Antibody Substitutions Against an ACT Domain-Containing Protein

An arginine at the end of a helix is the landmark on one face of the target, an ACT domain-containing protein from Alphaproteobacteria. A lysine precedes it, and a short loop leads away from it into a strand.

Target sequence: MPRSRVHPAPSARVFCFSVQADADPGVMPRVLELFAKRNLVPDRWVSDVTGTTRRELSIDLQVAGLTPETSAYIARCLRQICGVTTVLTSEKGWGRPAERTER

The binder is an antibody Fv, with this starting sequence: VH: EVQLVQSGAEVKKPGASVKVSCKASGYTLAFYWIHWVRQAPGQGLEWIGYILPYLSLTTYRRKFQGRVTMTADTSTSTVYMELSSLRSEDTAVYYCARGNRDEFGLAYWGQGTLVTVSS VL: DVQVTQSPSSLSASVGDRVTITCRSSQSLLTDLGDNGLSWYLHKPGKAPQLLIYEASNRASGVPDRFSGSGSGTDFTLTISSLQPEDFATYYCQQQEDTPNTFGQGTKVEIK

Co-folded model of the target and the binder:
């Protein structure tokens, strides 16, 4: 199946990944690898280390122009990284009230 | 068209450093991973690492960790690879390369830079 | 580290011959998307490597159709259906499923 090489338009769908992990120096490089190997670039990357006794790493990622299939694949791969405890996914703008009445 | 043009050949003594440049044209450097690969005489291709310019994110092969530094200057569309504490086994042709978005494979390559380390 | 091993290390062939090179990975390169993180390159002295095949079986832009790739998981094959004079070169496979993005040791295809 051929893939498009055209960059996504500014209004392209944006997929968000919220990664919670142990603050192990090996985690961020493994997360980064998932994007690098496919020449994908996160449009947003924010990481924080929190906690005093057990240090935890939170990485919030946004990636424009993914297909839902690729987004699901990335989420599965993230969940398999040693030290990652939780991966939550969403789509930017998902769940906004439609012009229809929201219940 | 995508082009990667590298700096010219270098001759260095053991213990010195070398900084090879890779100037990109035909696309916006900031938003593509640039890989560095080398080939020593009589040897195969060896992956060194990669850089994502706009986030200044790098990953290096473990054998080069501590001796290699990759940087980028997005205003001049140029990435750099600096290798320090040079040894004779670092004699090689060094290449920069880039792939296509959401594909495996390195589709675009610089012409290579010969670095010779001799006393 | 993921290792990729090519076979043979070298071969001699004549123009018109069918040439087959294999690449074996120490770990599966198959993703849940159904593609493989395996590429093939042609390399001649004094020139940059040229991408021939990406994702195990996709021919790169401008690559003649005599080049084909096959295989999945751990075993991969590059086939040149009818060797041409410009095809005498060294061929490399590369995996990009994991870092370091390792190359095979190379297969030199020489004129007989």
């Amino acid at each position: 199946m051929p893939r498009s090489r055209v960059h996504p338009a500014p209004s392209a769908r944006v997929f968000c990944f919220s990664v919670q992990a142990d603050a192990d120096p090996g985690v961020m490089p493994r997360v980064l690898e998932l994007f690098a190997k496919r020449n994908l670039v996160p449009d947003r990357w924010v990481s924080d280390v929190t906690g005093t006794t057990r240090r935890e790493l939170s990485i919030d990622l946004q990636v424009a122009g993914l297909t839902p299939e690729t987004s699901a694949y990335i989420a599965r791969c993230l969940r398999q990284i040693c030290g990652v405890t939780t991966v939550l996914t969403s789509e930017k703008g998902w769940g906004r009230p439609a012009e229809r009445t929201e219940r | 068209e995508v082009q990667l043009v590298q700096s010219g050949a270098e001759v260095k003594k053991p213990g010195a450093s070398v900084k090879v440049s890779c100037k990109a044209s035909g696309y916006t450097l900031a938003f593509y991973w640039i890989h560095w690969v080398r080939q020593a005489p009589g040897q195969g291709l060896e992956w060194i690492g990669y850089i994502l310019p706009y986030l200044s994110l790098t990953t290096y092969r473990r054998k080069f960790q501590g001796r290699v530094t990759m940087t980028a200057d997005t205003s001049t569309s140029t990435v750099y690879m600096e290798l320090s504490s040079l040894r004779s086994e670092d004699t090689a042709v060094y290449y920069c390369a880039r792939g296509n978005r959401d594909e495996f494979g390195l589709a675009y390559w610089g012409q290579g830079t010969l670095v010779t380390v001799s006393s | 580290d993921v290792q990729v091993t090519q076979s043979p290390s070298s071969l001699s062939a004549s123009v018109g011959d069918r040439v087959t090179i294999t690449c074996r990975s120490s770990q599966s390169l198959l993703t849940d998307l159904g593609d493989n993180g395996l590429s093939w390159y042609l390399h001649k002295p004094g020139k940059a490597p040229q991408l021939l095949i990406y994702e195990a079986s996709n021919r790169a832009s401008g690559v003649p159709d005599r080049f084909s790739g096959s295989g999945s998981g751990t075993d991969f094959t590059l086939t040149i259906s009818s060797l041409q004079p410009e095809d005498f070169a060294t061929y490399y496979c590369q995996q990009q499923e994991d870092t370091p993005n390792t190359f095979g040791q190379g297969t030199k295809v020489e004129i007989k």

Residues are numbered sequentially along each chain, not by an antibody scheme. All structures and binding effects described here are computed, not measured.

1. Changing heavy-chain tyrosine 50 to asparagine is predicted to diminish binding. A small amide replaces a broad aromatic ring in CDR-H2. Neither this design nor the starting one can be placed reliably on the target, so no particular contact accounts for the loss.

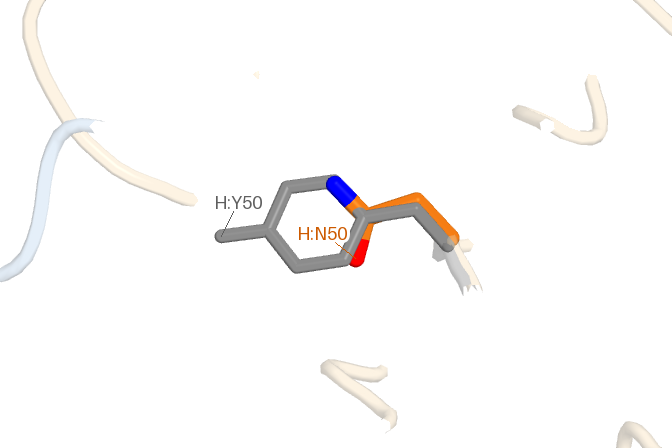
Heavy-chain tyrosine 50 to asparagine is overlaid in the new pose, old side chain gray and new orange, with no target residue (blue in other views) close enough to draw. These views use one predicted model apiece and draw its polar contacts as dashes; the discussion ignores those that don't recur across predictions.

2. With light-chain leucine 33 to phenylalanine, predicted affinity falls relative to the start. This CDR-L1 position stays hydrophobic but becomes larger and flatter. Shape may matter here, although the binding geometry is too uncertain to tell.

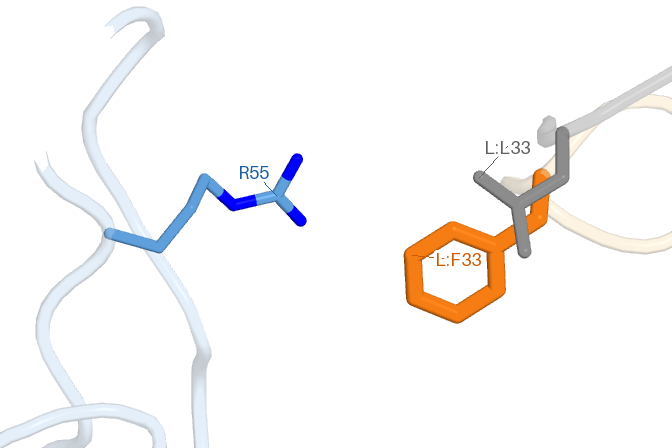
Light-chain leucine 33 to phenylalanine is overlaid in the new pose, with target Arg55.

3. The substitution of light-chain aspartate 35 to methionine scores below the starting design. It exchanges a negative charge in CDR-L1 for a flexible, nonpolar chain. The charge may be useful, but neither model establishes a partner for it.

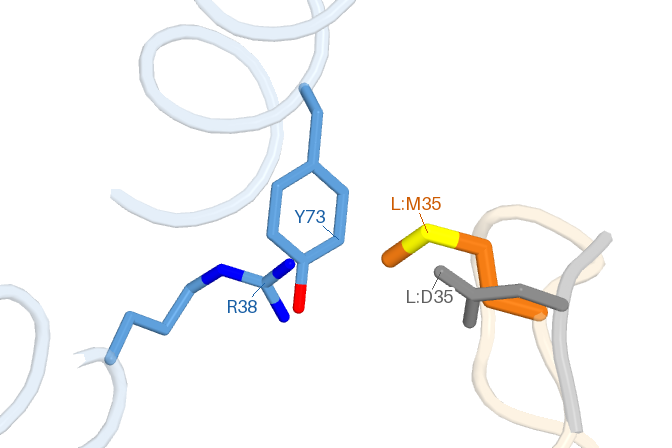
Light-chain aspartate 35 to methionine is overlaid in the new pose, with target Arg38 and Tyr73.

4. Heavy-chain aspartate 102 to leucine brings a predicted loss. Leucine roughly preserves the branched shape of this CDR-H3 residue, but its side chain forms neither salt bridges nor hydrogen bonds. The interface remains unresolved, so a need for polarity is only an inference.

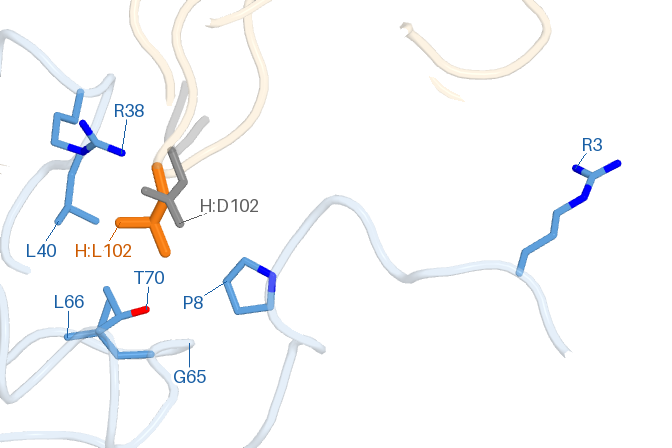
Heavy-chain aspartate 102 to leucine appears with target Arg3, Pro8, Arg38, Leu40, Gly65, Leu66 and Thr70.

5. Pairing heavy-chain aspartate 102 to glutamate with light-chain aspartate 98 to tyrosine is predicted to diminish binding. The first lengthens an acid in CDR-H3, and the second replaces an acid with a ring in CDR-L3. Either could be responsible, and there are no dependable contacts to decide between them.

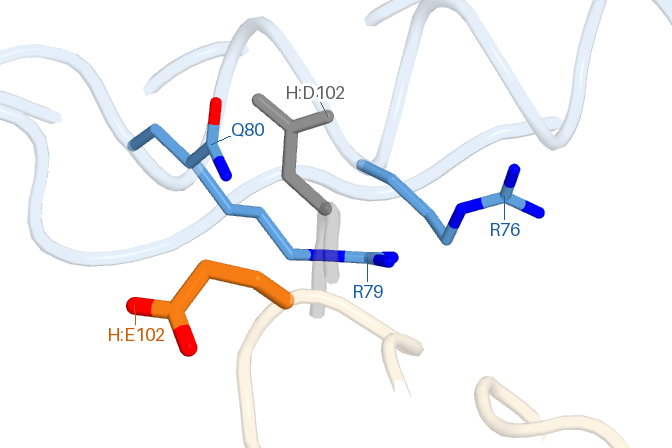
Heavy-chain aspartate 102 to glutamate is overlaid in the new pose, with target Arg76, Arg79 and Gln80.

6. A design combining heavy-chain aspartate 102 to glycine and glutamate 103 to threonine scores below the start. CDR-H3 gives up adjacent negative charges and probably becomes more flexible. The model is too uncertain to show which effect matters.

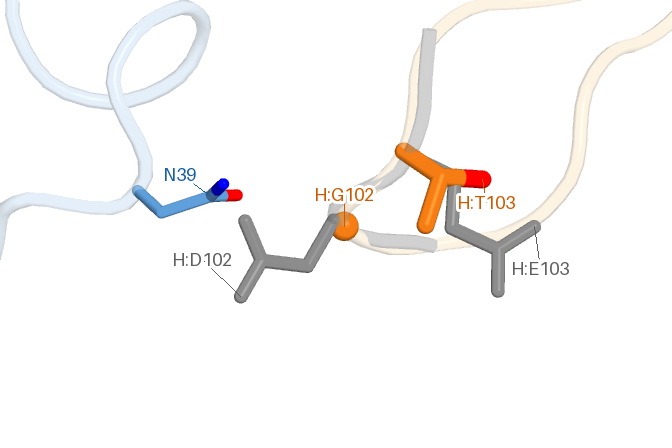
Heavy-chain aspartate 102 to glycine and glutamate 103 to threonine are overlaid in the new pose, with target Asn39.

7. On changing heavy-chain tyrosine 50 to arginine, predicted affinity falls. No trustworthy contacts explain this. Since both a short amide and a long cation fare worse than tyrosine, the position may prefer an aromatic ring.

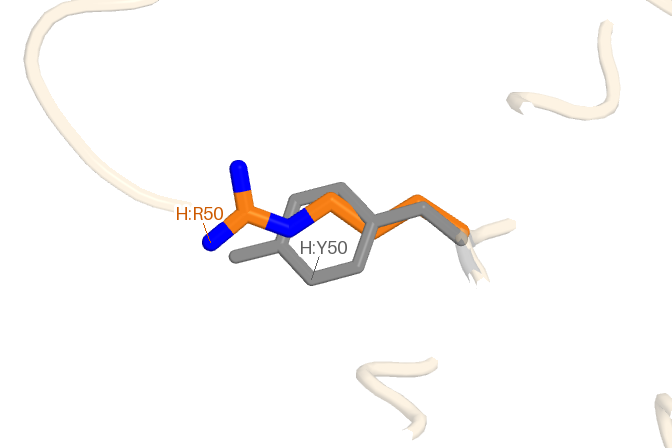
Heavy-chain tyrosine 50 to arginine is overlaid in the new pose, with no target residue within drawing range.

8. Light-chain glutamate 97 to arginine gives a predicted loss. The substitution reverses a charge in CDR-L3, which would be costly opposite a basic patch. The antibody's placement is too doubtful to confirm that reading.

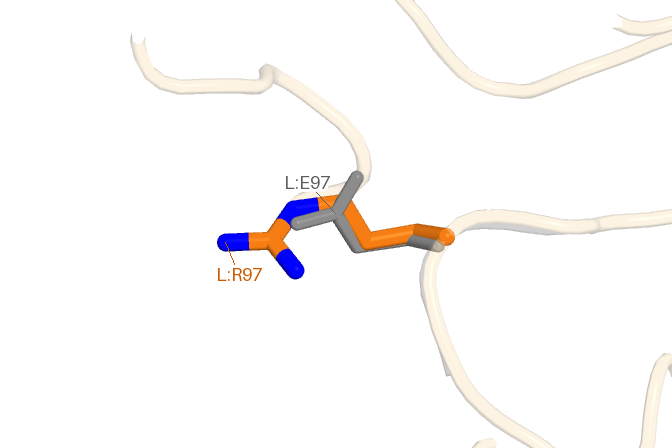
Light-chain glutamate 97 to arginine is overlaid in the new pose, with no target residue near enough to show.

9. Heavy-chain glycine 99 to glutamate is predicted to diminish binding. It adds bulk and charge at the base of CDR-H3 and restricts the backbone. Any of these might disturb the loop, though no settled complex is available to check.

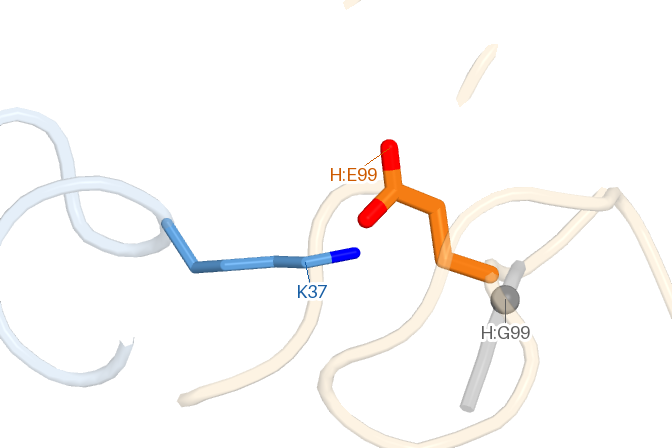
Heavy-chain glycine 99 to glutamate is overlaid in the new pose, with target Lys37.

10. With heavy-chain leucine 55 to glycine and phenylalanine 104 to proline together, predicted affinity falls. CDR-H2 and CDR-H3 each lose hydrophobic surface and change in backbone flexibility. The two effects cannot be separated, and the contacts are undetermined.

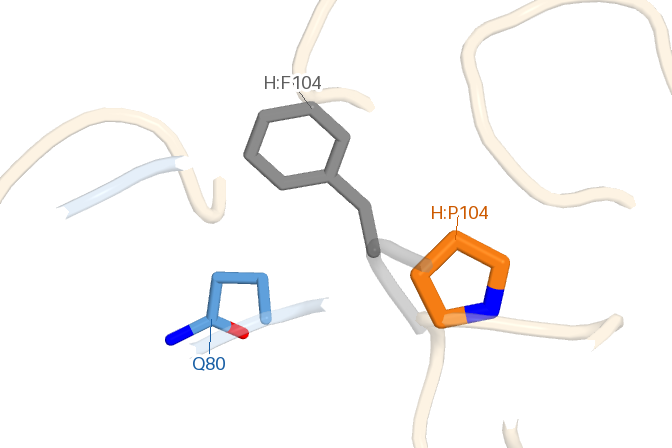
Heavy-chain phenylalanine 104 to proline is overlaid in the new pose, with target Gln80.

11. The combination of light-chain aspartate 32 to serine and aspartate 35 to asparagine scores below the start. Both positions stay polar but lose their charge. Taken with design 3, this suggests that CDR-L1 benefits from acidity, although neither design has a reliable structure.

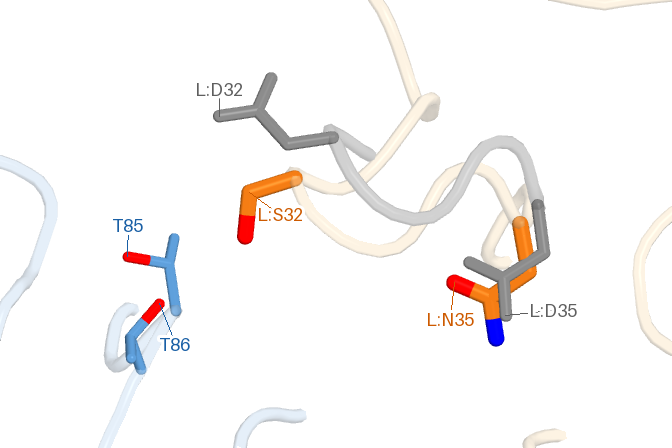
Light-chain aspartate 32 to serine and aspartate 35 to asparagine are overlaid in the new pose, with target Thr85 and Thr86.

12. Heavy-chain tryptophan 33 to tyrosine yields a predicted loss, leaving the start as the best design so far. Tyrosine keeps this CDR-H1 position aromatic, but shrinks the ring system and moves its hydrogen-bond donor. Without a credible binding geometry, the cause remains open.

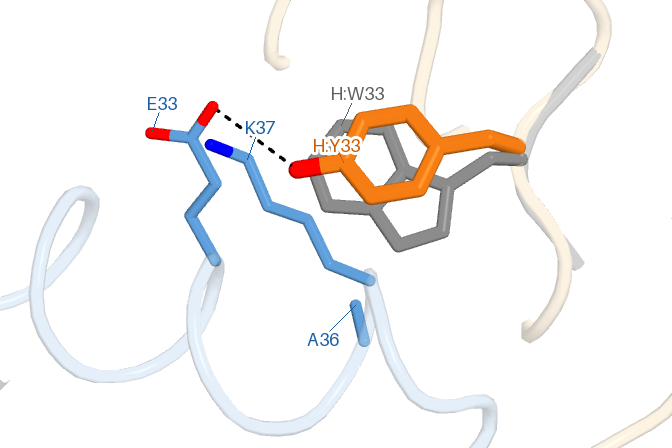
Heavy-chain tryptophan 33 to tyrosine is overlaid in the new pose, with target Glu33, Ala36 and Lys37.

13. Heavy-chain phenylalanine 104 to tyrosine is predicted to boost binding and is carried forward. The phenylalanine design has no dependable contacts for comparison, but the antibody now adopts a defined position. The tyrosine, in CDR-H3, lies against target Lys37 and Arg38 at the helix end and hydrogen-bonds to Arg38. These basic residues have hydrocarbon stems that suit a ring and polar tips that suit a hydroxyl. Because the hydroxyl is the only addition, its hydrogen bonding plausibly explains the gain.

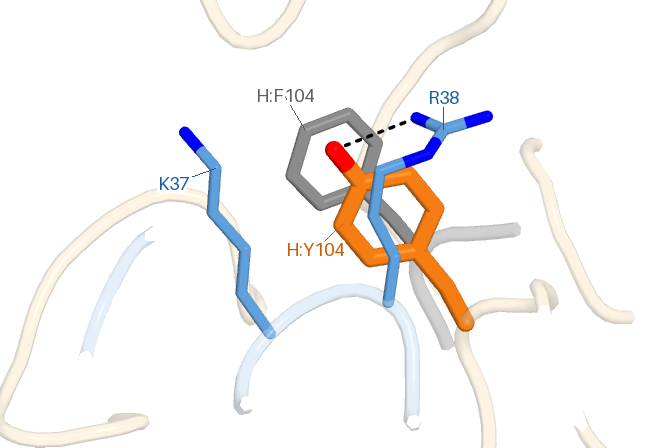
Heavy-chain phenylalanine 104 to tyrosine appears with target Lys37 and Arg38.

14. With heavy-chain leucine 57 to tyrosine, predicted affinity rises sharply over design 13, and the substitution is kept. The leucine in CDR-H2 rests against target Leu32, whereas tyrosine covers both Leu32 and Pro29, about one helical turn apart. Aromatic faces pack well against proline rings, so fuller coverage of this nonpolar patch probably contributes. Elsewhere, the backbone of heavy-chain Gly105 gains a hydrogen bond to target Asn39, suggesting that CDR-H3 also seats better.

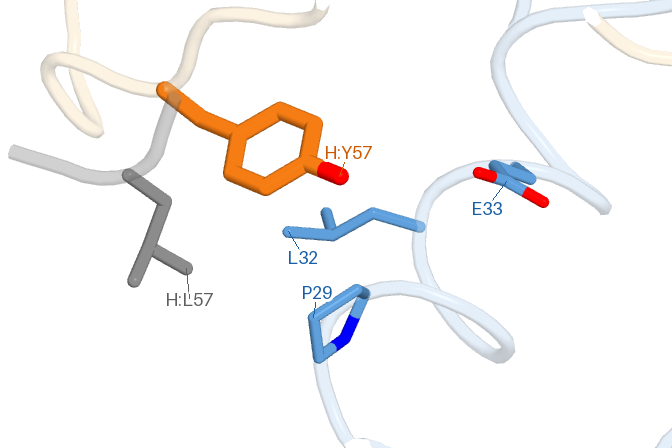
Heavy-chain leucine 57 to tyrosine appears with target Pro29, Leu32 and Glu33.

15. A design with heavy-chain glycine 99 to tyrosine and arginine 101 to histidine scores far below the best design so far, and neither substitution is kept. Beforehand, heavy-chain Gly99 only grazes target Asn39. Heavy-chain Arg101 does much more: it packs against target Leu40, hydrogen-bonds to the backbones of Val41 and Ala64, and forms a salt bridge with Asp43. Afterward, the antibody no longer has a well-defined placement. Histidine is shorter and mostly neutral, so it is unlikely to sustain that network, while tyrosine may crowd the space around the former glycine. Either or both could cause the loss.

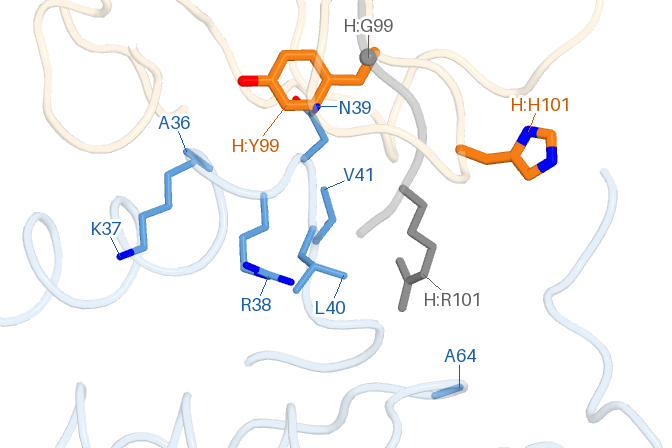
Heavy-chain glycine 99 to tyrosine and arginine 101 to histidine are overlaid in the earlier design's pose, with target Ala36 through Val41 and Ala64.

16. Heavy-chain alanine 30 to threonine with phenylalanine 31 to lysine gives a predicted gain over design 14, and both are kept. In the old CDR-H1, the alanine makes no consistent contact and the phenylalanine merely brushes target Val41. Now the threonine brushes Val41, and the lysine forms a salt bridge with target Asp43. Heavy-chain Tyr54 also shifts its hydrogen bond from the backbone of target Pro42 to that of Trp45. Trading an underused ring for a complementary charge is a plausible explanation, but neither substitution is tested alone.

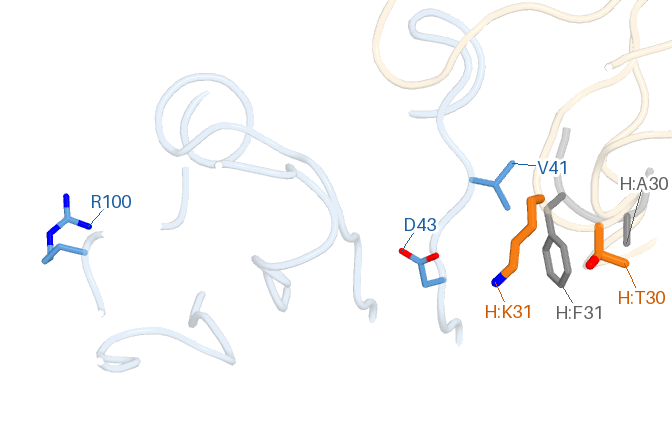
Heavy-chain alanine 30 to threonine and phenylalanine 31 to lysine appear with target Val41, Asp43 and Arg100.

Design 16 is the best overall. It carries heavy-chain Thr30, Lys31, Tyr57 and Tyr104, scores far above the start, and has a confidently predicted interface.

Final sequence: VH: EVQLVQSGAEVKKPGASVKVSCKASGYTLTKYWIHWVRQAPGQGLEWIGYILPYLSYTTYRRKFQGRVTMTADTSTSTVYMELSSLRSEDTAVYYCARGNRDEYGLAYWGQGTLVTVSS VL: DVQVTQSPSSLSASVGDRVTITCRSSQSLLTDLGDNGLSWYLHKPGKAPQLLIYEASNRASGVPDRFSGSGSGTDFTLTISSLQPEDFATYYCQQQEDTPNTFGQGTKVEIK

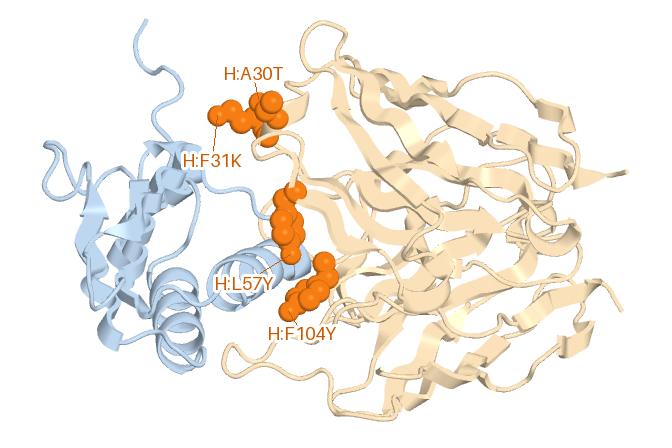
The whole final complex shows the target in pale blue and the antibody in pale orange, with side chains that differ from the start as orange spheres.

The predictions favor a binder that surrounds target Lys37 and Arg38 with acids and a polar ring. In the final model, heavy-chain Tyr104 lies against both, heavy-chain Asp102 and light-chain Asp35 pair with Arg38, and light-chain Glu97 pairs with Lys37. On the target's other helix, Arg76 pairs with light-chain Asp32, while Tyr73 meets light-chain Thr31, Asp32 and Leu33. Target Asp43 calls for positive charge, supplied by heavy-chain Lys31 and Arg101, with the arginine also reaching the target backbone.

They also favor broad rings on the nonpolar surface. Heavy-chain Trp33, Tyr50 and Tyr57 together cover target Pro29, Leu32 and Ala36, and the tryptophan hydrogen-bonds to the backbone of target Leu40. Heavy-chain Leu52, Tyr54 and Leu55 extend the packing to target Val41 and Trp45.

The changes to avoid, by these predictions, are removing or reversing the acids that face basic target residues, replacing heavy-chain Trp33 or Tyr50, and enlarging heavy-chain Gly99 or light-chain Leu33. Heavy-chain Arg101 is probably best left long and charged, though that advice rests on its modelled contacts and a paired substitution.